Antibody swaps against ribosomal protein eL30

The target is large ribosomal subunit protein eL30: MSAADKKSKKAMESINSRLALVMKSGKYSMGYKQTLKTLRSGKAKLVIIANNTPSLRKSLIEYYAMLAKAGVHHYSGNNIELGTACGKYFRVCSLSITDPGDSDIIKNVPAEGGQ

The starting antibody Fv, numbered sequentially along each chain: VH: EVKLHQSGAELVNPGASVKISCKAPGYTSDFSGFEWVKQRPGHGLEWIGEINPENGKANYNEKFKDKATFTADTSSNTAYMQLSSLTSDDSAVYYCAKEQFAYWGQGTTVTVSS VL: DIELTQSPSSMYASLGERVTITCKASQDTMGDLNWFQQKPGKSPKTLIYHASRLKDGVPSRFSGSGSGQDYSLIISSLEFEDMGIYYCLQAFDGPKTFGGGTKLELK

Co-folded model of the target and the binder:
């Protein structure tokens, strides 16, 4: 594993524990359609996008996040790893956090669209 | 242990159709769709297809695209699979599943008389 | 389509024995591989998801390992209730596919 890979793994482990706390104490929606829905309704505060999300979908999420002034985190793992980080049995390509609960995840991720 | 509830066994004539229901309990995730699986006696498991939760469309195994039709009623958290033009090769146990097979139905036996 | 080849197709093992069942994929499944147990007359029961994650409620004697094309299910100390047929499934790409199964019988 290269030095860059080790640094990326450490960052992902930090985000993973914050995600786990959101899953326990916060509110969220999962999937591309749900992510866009919560951005359009203004409820999403942070969206997280797996690294293997198709580029068109990723770009559209980024666009709606910019309009909604929601943060975007580009997860370093794929949709399997993100699903596991969220404690799910299925793959998660993207999710939106509407209430971070006890997690400090939002204050460590800058908002898209000039936040 | 069984977490999804499927409709009961069917004994049908060749050429007929059958519709199998699968009800998921409320504790299963709304962010995953339903899966359908066929198991013939003494054979392994075959994936029939799924309903994609993002677009609500069915994604069929090519082998079953002319055999199976999926529908769903989100208000009752119930999925349906219709099997058409039944032959003896369609005699099997059919399972539904959810959350990438984390939860399975009890199975529905379909027997096509010869 | 991704083909999954399980080995062995059947085996006998004694109580307390360590049992290993393998699943080889025709191409990389990126860890999107599950293991199931099926007892006669019952629906499958998920043991392992995402290659190595133990599903809630499954005894800790079960574990999964592997990556890429090569995966294993391990029972650290066989118990009588572990008899049945074990299947792997890949859900990474194309139609989802199951392995042919491994029948585990008491010696």
């Amino acid at each position: 594993m290269s030095a860059a890979d080790k640094k990326s793994k450490k960052a992902m482990e930090s985000i993973n524990s914050r995600l786990a706390l959101v899953m326990k104490s916060g509110k969220y929606s999962m999937g591309y359609k749900q992510t866009l829905k919560t951005l359009r309704s203004g409820k999403a505060k942070l969206v997280i996008i797996a690294n293997n999300t198709p580029s068109l979908r990723k770009s559209l999420i980024e666009y709606y996040a910019m309009l909604a002034k929601a943060g975007v985190h580009h997860y370093s793992g794929n949709n399997i790893e993100l699903g596991t980080a969220c404690g799910k049995y299925f793959r998660v390509c993207s999710l939106s956090i509407t209430d971070p609960g006890d997690s400090d995840i939002i204050k460590n991720v800058p908002a898209e669209g000039g936040q | 242990e069984v977490k999804l509830h499927q409709s009961g066994a069917e004994l049908v004539n060749p050429g007929a159709s059958v519709k199998i229901s699968c009800k998921a309990p409320g504790y299963t995730s709304d962010f995953s769709g339903f899966e359908w699986v066929k198991q013939r006696p003494g054979h392994g498991l075959e994936w029939i297809g799924e309903i994609n939760p993002e677009n609500g469309k069915a994604n069929y195994n090519e082998k079953f695209k002319d055999k199976a039709t999926f529908t769903a009623d989100t208000s009752s958290n119930t999925a349906y699979m219709q099997l058409s033009s039944l032959t003896s090769d369609d005699s099997a146990v059919y399972y539904c599943a959810k959350e990438q097979f984390a939860y399975w139905g009890q199975g529905t036996t379909v027997t096509v008389s010869s | 389509d991704i083909e999954l080849t399980q080995s062995p197709s059947s085996m006998y093992a004694s109580l307390g024995e360590r049992v290993t069942i393998t699943c080889k994929a025709s191409q990389d499944t990126m860890g999107d591989l599950n293991w199931f147990q099926q007892k006669p007359g019952k629906s499958p029961k998920t043991l392992i998801y995402h290659a190595s994650r133990l599903k809630d409620g499954v005894p800790s004697r079960f574990s999964g390992s592997g990556s890429g094309q090569d995966y294993s299910l391990i029972i650290s100390s066989l118990e009588f209730e572990d008899m049945g047929i074990y299947y792997c499934l890949q859900a990474f790409d194309g139609p989802k596919t199951f392995g042919g199964g491994t029948k585990l019988e008491l010696k």

All structures and changes in binding here are predictions, not measurements.

1. What happens with heavy-chain Y103F and light-chain M30D, where the tyrosine rests on target Y89 and the methionine grazes target I80? The calculation favors this mutant, and it becomes the parent, the design on which swaps are made. Heavy-chain F103 still lies against Y89, while light-chain D30 forms a salt bridge with target R91 and hydrogen-bonds to it through its own backbone. Trading a little-used hydrophobic side chain for a charge partner is a plausible gain, though neither swap is tested alone.

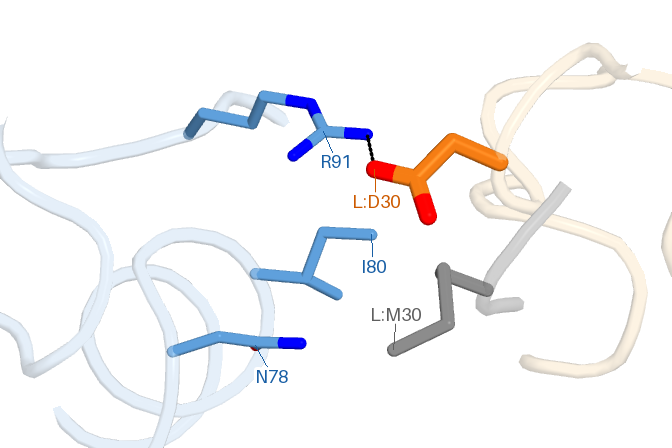
Light-chain M30D near target N78, I80 and R91, with the old side chain gray, the new one orange and target residues blue. Only one of the repeated predictions is pictured each time, with dashes for its possible hydrogen bonds; the text follows the consensus of the predictions, so the two can differ.

2. How do heavy-chain N55D, K57E and F103Y fare, when N55 brushes target K33, K57 has no lasting contact and F103 sits on target Y89? The calculation rates the mutant about level with the parent, which stays. Both new acids form salt bridges with K33, and the restored tyrosine keeps the Y89 contact. The bridges may only repay the cost of taking their charges out of water, or the tyrosine may cancel a gain.

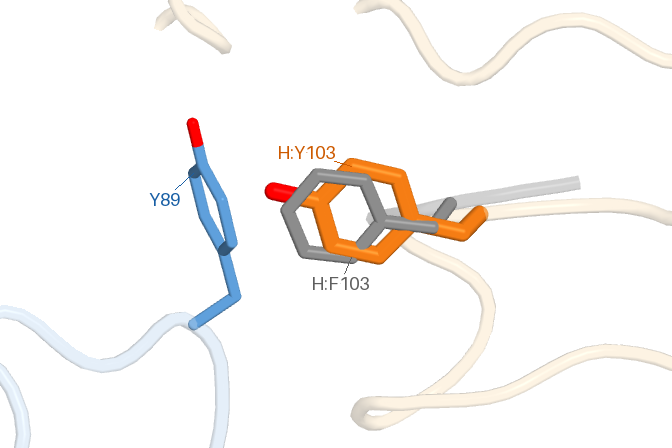
Heavy-chain F103Y beside target Y89.

3. Heavy-chain E99 lies against target F90, heavy-chain Q100 skims target Y89 and F90, and light-chain R53 rests on target T84. What comes of swapping them as E99D, Q100N and R53Y? The mutant is strongly disfavored and is dropped. No reliable bound structure emerges, so there are no new contacts to read. A rigid ring may fit the target's helix less well than a flexible arginine, but the two shortened CDR-H3 side chains could also contribute.

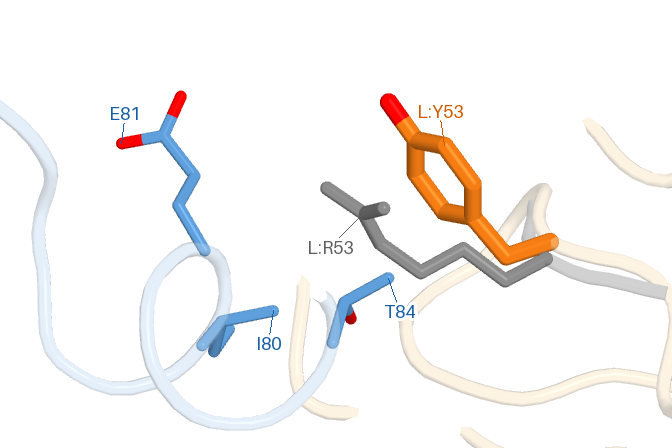
Light-chain R53Y laid onto the parent's pose, with target I80, E81 and T84.

4. What about heavy-chain A102I with light-chain H50Y and K55I, where A102 and K55 both touch target Y89 and H50 touches target I80? The calculation heavily disfavors the trio and cannot place the antibody with confidence. The parent stands. Branched isoleucines beside Y89 and a larger ring beside I80 may crowd surfaces that already fit closely.

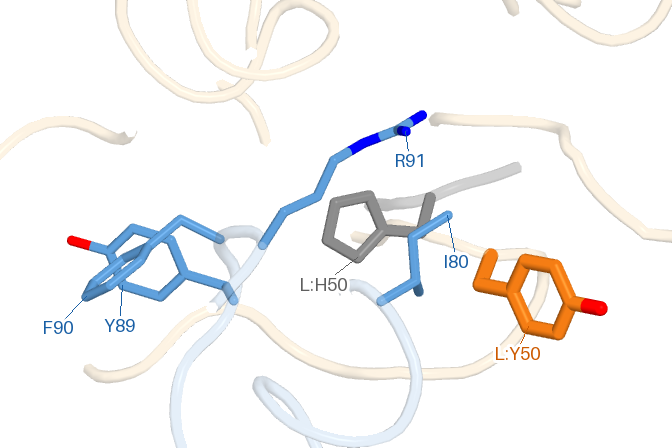
Light-chain H50Y among target I80, Y89, F90 and R91.

5. Heavy-chain F31 spreads over target Y28, S29, M30 and Q34, and heavy-chain F103 meets target Y89. What does adding a hydroxyl to each, through F31Y and F103Y, do? This mutant is disfavored and set aside. Y31 keeps target S29 and M30 and reaches F90, but leaves Y28 and Q34, while Y103 stays on Y89. The hydroxyl may shift ring 31 away from its seat on the target's strand, although a cost from F103Y cannot be excluded.

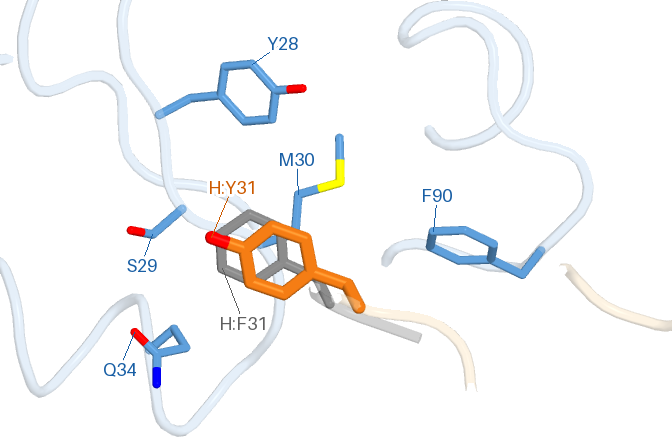
Heavy-chain F31Y with target Y28, S29, M30, Q34 and F90.

6. How does the calculation treat heavy-chain K57E and E99D, given that K57 has no steady partner and E99 leans on target F90? It has no real preference, so the parent is retained. E57 pairs with target K33, and the shorter D99 still reaches F90. Aspartate therefore seems tolerated at 99, and a salt bridge to K33 again brings no evident benefit.

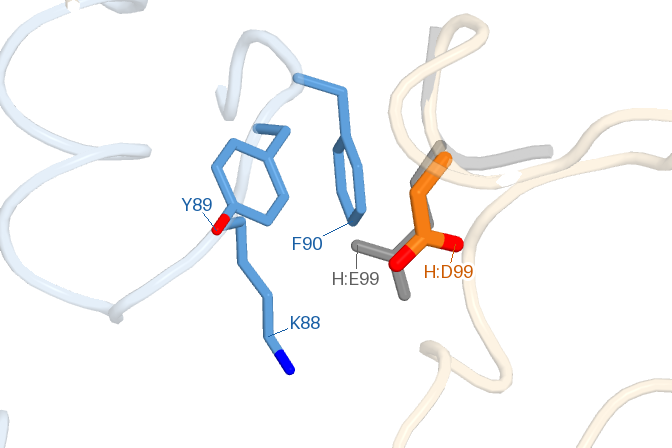
Heavy-chain E99D near target K88, Y89 and F90.

7. What follows from heavy-chain F31M, N55F and A102S, which replace the ring on target Y28, S29, M30 and Q34, a faint contact with target K33, and a methyl group against target Y89? The mutant is sharply disfavored, has no dependable pose and is discarded. Methionine lacks the flat face of phenylalanine, serine puts a polar group beside Y89, and F55 adds bulk near a charge. Any of these could be responsible.

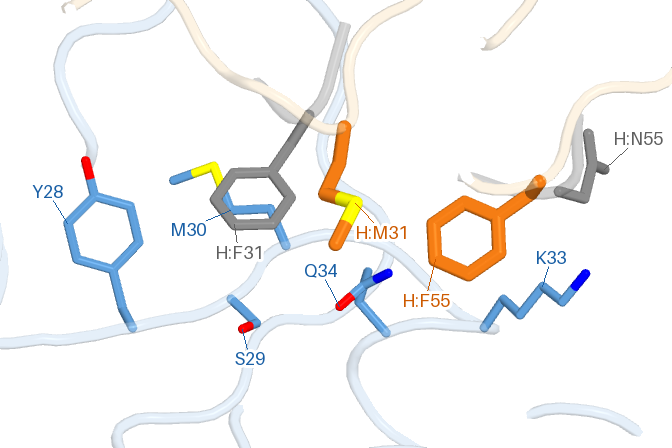
Heavy-chain F31M and N55F laid onto the parent's pose, with target Y28, S29, M30, K33 and Q34.

8. Heavy-chain E54 just reaches target Q34, heavy-chain Q100 grazes target Y89 and F90, and light-chain D32 forms a salt bridge with target R91. Where do E54G, Q100R and D32N lead? They are strongly disfavored by the calculation, which finds no convincing complex, and none is kept. All three make the antibody more positive, and removing an acid from R91 while adding an arginine in the same region is a likely electrostatic penalty.

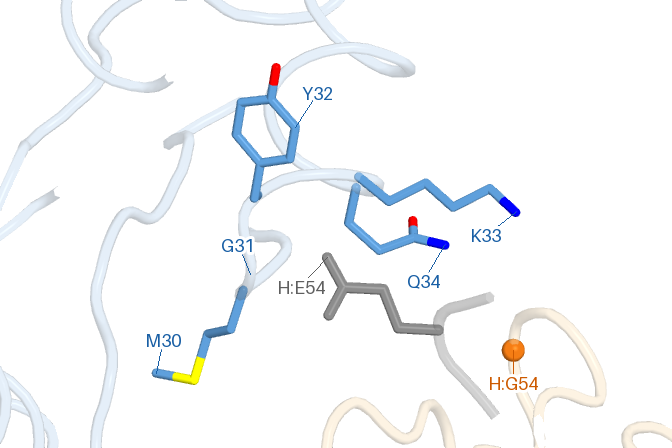
Heavy-chain E54G laid onto the parent's pose, with target M30 through Q34.

9. What if heavy-chain F31H and F103I replace the ring on target Y28, S29, M30 and Q34 and the ring on target Y89? The calculation disfavors this by a wide margin, leaving the pose uncertain and the parent in place. Histidine is smaller and more polar than phenylalanine, and isoleucine has no flat face, so packing may suffer on two patches at once.

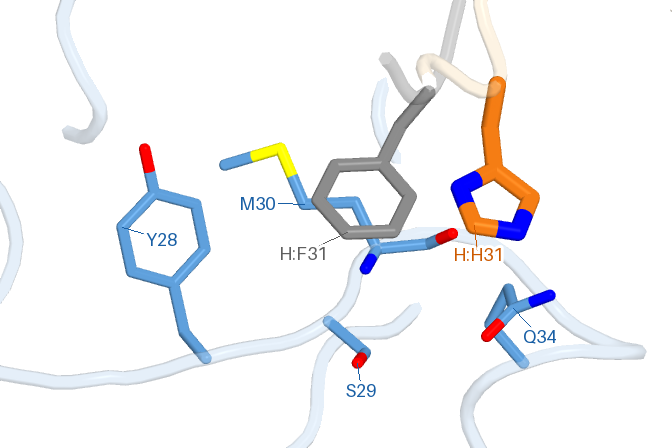
Heavy-chain F31H laid onto the parent's pose, with target Y28, S29, M30 and Q34.

10. How do heavy-chain E54W and light-chain D30A compare with the parent, whose E54 brushes target Q34 and whose D30 holds target R91 by a salt bridge and a backbone hydrogen bond? They are heavily disfavored and go no further. Without a trustworthy structure the cause is a guess, but alanine cannot pair with the charge of R91, and tryptophan may be too large for the edge of the interface.

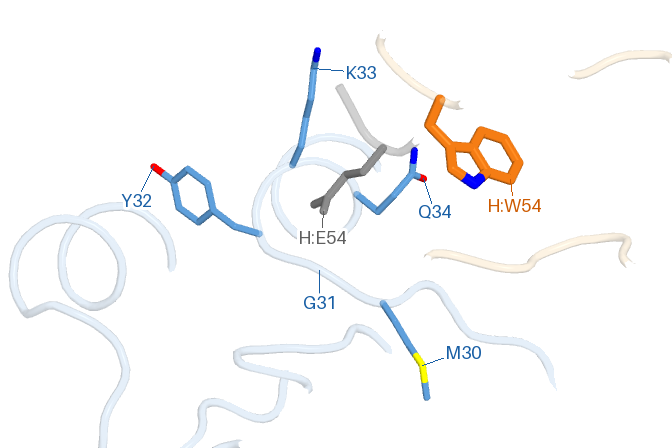
Heavy-chain E54W laid onto the parent's pose, with target M30 through Q34.

11. Heavy-chain E99 touches target F90, light-chain R53 touches target T84, and light-chain F92 skims target R91. What is the effect of E99L, R53K and F92Y? The calculation strongly disfavors the mutant and settles on no clear pose, so the parent remains. Leucine might seem a natural neighbor for F90, but position 99 may need a polar group. The two light-chain swaps look mild, yet neither can be cleared.

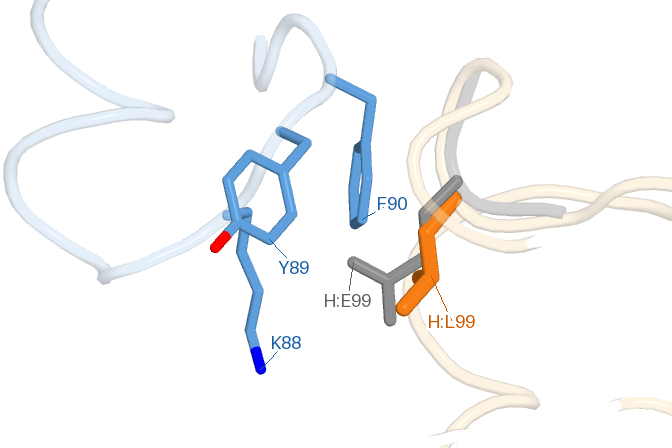
Heavy-chain E99L laid onto the parent's pose, with target K88, Y89 and F90.

12. What becomes of a mutant with heavy-chain F31D and S32A and light-chain R53I, where F31 covers target Y28, S29, M30 and Q34, S32 meets target F90, and R53 meets target T84? It is greatly disfavored and is abandoned, with no credible complex to inspect. A small charged aspartate is probably a poor substitute for a broad nonpolar ring, though the other swaps also alter contact residues.

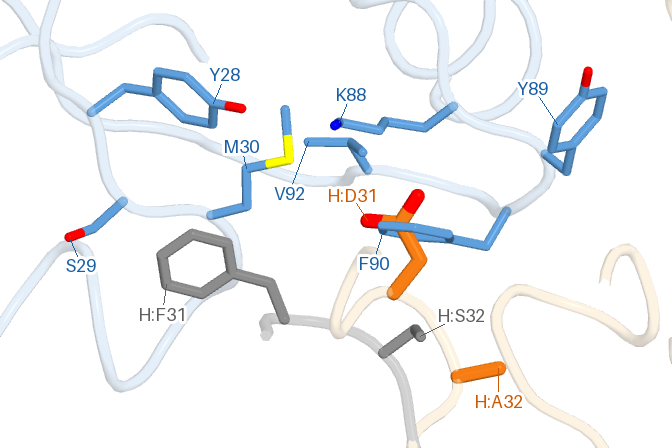
Heavy-chain F31D and S32A laid onto the parent's pose, with target Y28 through M30, K88 through F90, and V92.

13. And heavy-chain F31V with light-chain R53K and F92W, changing that same ring on the target's strand, the arginine on target T84 and a slight contact with target R91? The calculation disfavors these sharply, offers no reliable pose and leaves the parent unchanged. Valine is hydrophobic but probably too short to span the patch. Lysine at 53 or the bulkier ring at 92 may add to the loss.

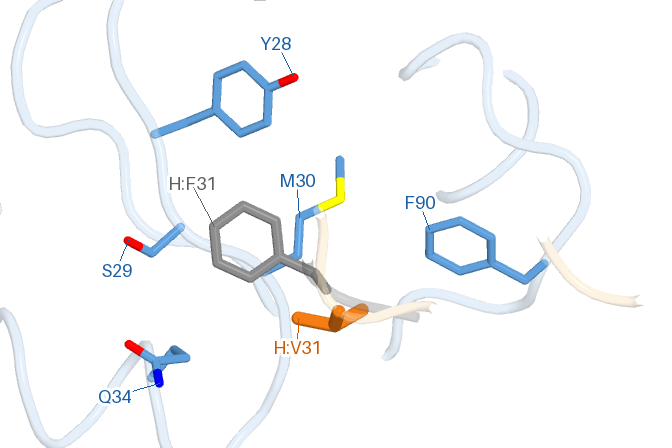
Heavy-chain F31V with target Y28, S29, M30, Q34 and F90.

14. Light-chain H50 and R53 face the target's helix, at I80 and T84 respectively. What do H50E and R53S do there? The pair is strongly disfavored and is not adopted, and its placement is uncertain. Both swaps plausibly take packing surface away from the helix, and they make CDR-L2 more negative near target E81, which could cause repulsion.

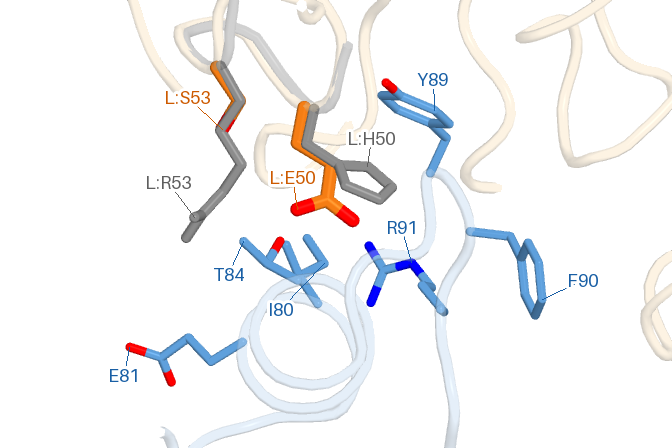
Light-chain H50E and R53S laid onto the parent's pose, with target I80, E81, T84 and Y89 through R91.

15. What results from heavy-chain F31H and E54S, when F31 lies across target Y28, S29, M30 and Q34 and E54 only grazes Q34? The calculation disfavors the mutant, so the parent carries on. H31 touches target M30 and F90 but gives up Y28, S29 and Q34, and S54 has no stable contact. Reduced coverage of the strand looks the likelier cause, since E54 has little contact to lose.

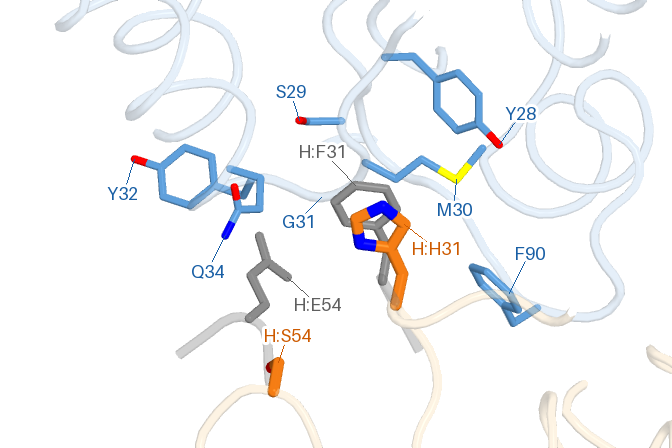
Heavy-chain F31H and E54S with target Y28 through Y32, Q34 and F90.

16. How does the parent respond to heavy-chain F31G and E99D, at the ring on target Y28, S29, M30 and Q34 and the acid against target F90? The mutant is heavily disfavored, lacks a dependable pose and is rejected. Because E99D appears tolerated in mutant 6, suspicion falls on glycine, which removes the side chain entirely and may loosen CDR-H1.

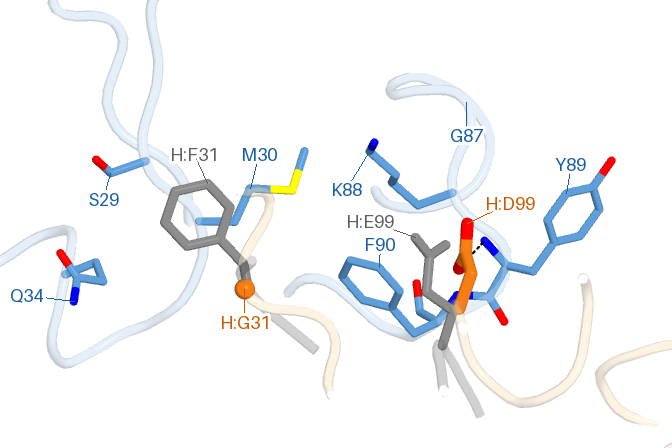
Heavy-chain E99D and F31G with target S29, M30, Q34 and G87 through F90.

17. What of heavy-chain S32M and E54D, where the serine sits against target F90 and the glutamate brushes target Q34? This pair is disfavored by the calculation and is left behind. M32 and D54 keep those contacts, and heavy-chain E99 gains a hydrogen bond to the backbone of target Y89. However, heavy-chain S29 comes off F90 and heavy-chain F31 comes off Q34, which suggests that the longer methionine nudges CDR-H1 out of position.

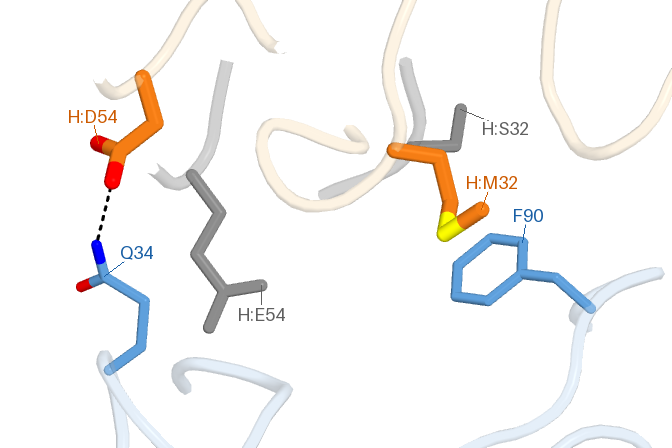
Heavy-chain E54D and S32M near target Q34 and F90, with the parent laid onto the mutant's pose.

18. Heavy-chain E54 grazes target Q34, heavy-chain E99 rests on target F90, and heavy-chain Q100 skims target Y89 and F90. What happens with E54S, E99D and Q100N? The calculation strongly favors this mutant, and all three swaps are kept. N100 hydrogen-bonds to the backbone of Y89 and packs against F90, D99 stays on F90, and S54 still only brushes Q34, while heavy-chain F31 loses its Q34 contact. The shorter CDR-H3 side chains probably fit the target's loop more closely, though no swap is isolated. Mutant 3 also carries E99D and Q100N, so its very different result points to harm from light-chain R53Y, a need for E54S, or both.

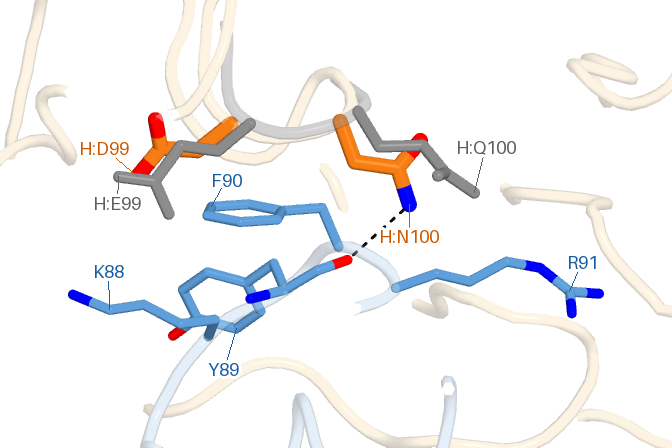
Heavy-chain E99D and Q100N with target K88, Y89, F90 and R91.

Mutant 18 is the best design overall, carrying heavy-chain E54S, E99D, Q100N and Y103F and light-chain M30D. The calculation favors it greatly over the start, with moderate confidence in the modelled interface.

Its sequence: VH: EVKLHQSGAELVNPGASVKISCKAPGYTSDFSGFEWVKQRPGHGLEWIGEINPSNGKANYNEKFKDKATFTADTSSNTAYMQLSSLTSDDSAVYYCAKDNFAFWGQGTTVTVSS VL: DIELTQSPSSMYASLGERVTITCKASQDTDGDLNWFQQKPGKSPKTLIYHASRLKDGVPSRFSGSGSGQDYSLIISSLEFEDMGIYYCLQAFDGPKTFGGGTKLELK

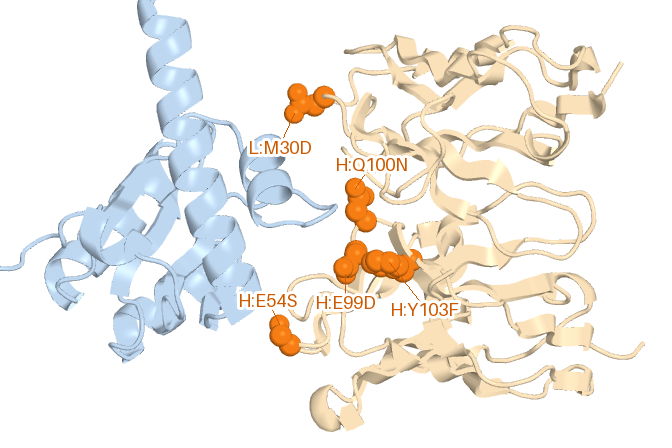
The whole final complex, with the target pale blue, the antibody pale orange and side chains that differ from the start as orange spheres.

What does eL30 want from a binder? The predictions favor one that surrounds the loop bearing Y89, F90 and R91. Target Y89 sits among heavy-chain A102 and F103 and light-chain Y49 and K55, with hydrogen bonds to light-chain D56 and, through its backbone, heavy-chain N100. Target F90 is lined by short polar side chains, heavy-chain S29, S32, D99 and N100, along with light-chain H50. Target R91 is best served by acids at light-chain 30 and 32.

On either side of that loop, the predictions favor phenylalanine at heavy-chain 31, covering target Y28, S29 and M30, and light-chain H50 and R53 against target I80, with R53 hydrogen-bonding to T84. Every mutant that replaces one of these three is disfavored, although each carries other swaps too. The predictions also argue against adding bulk at heavy-chain 32 or 102 and against removing the acids beside R91, and they show no clear reward for extra salt bridges to target K33.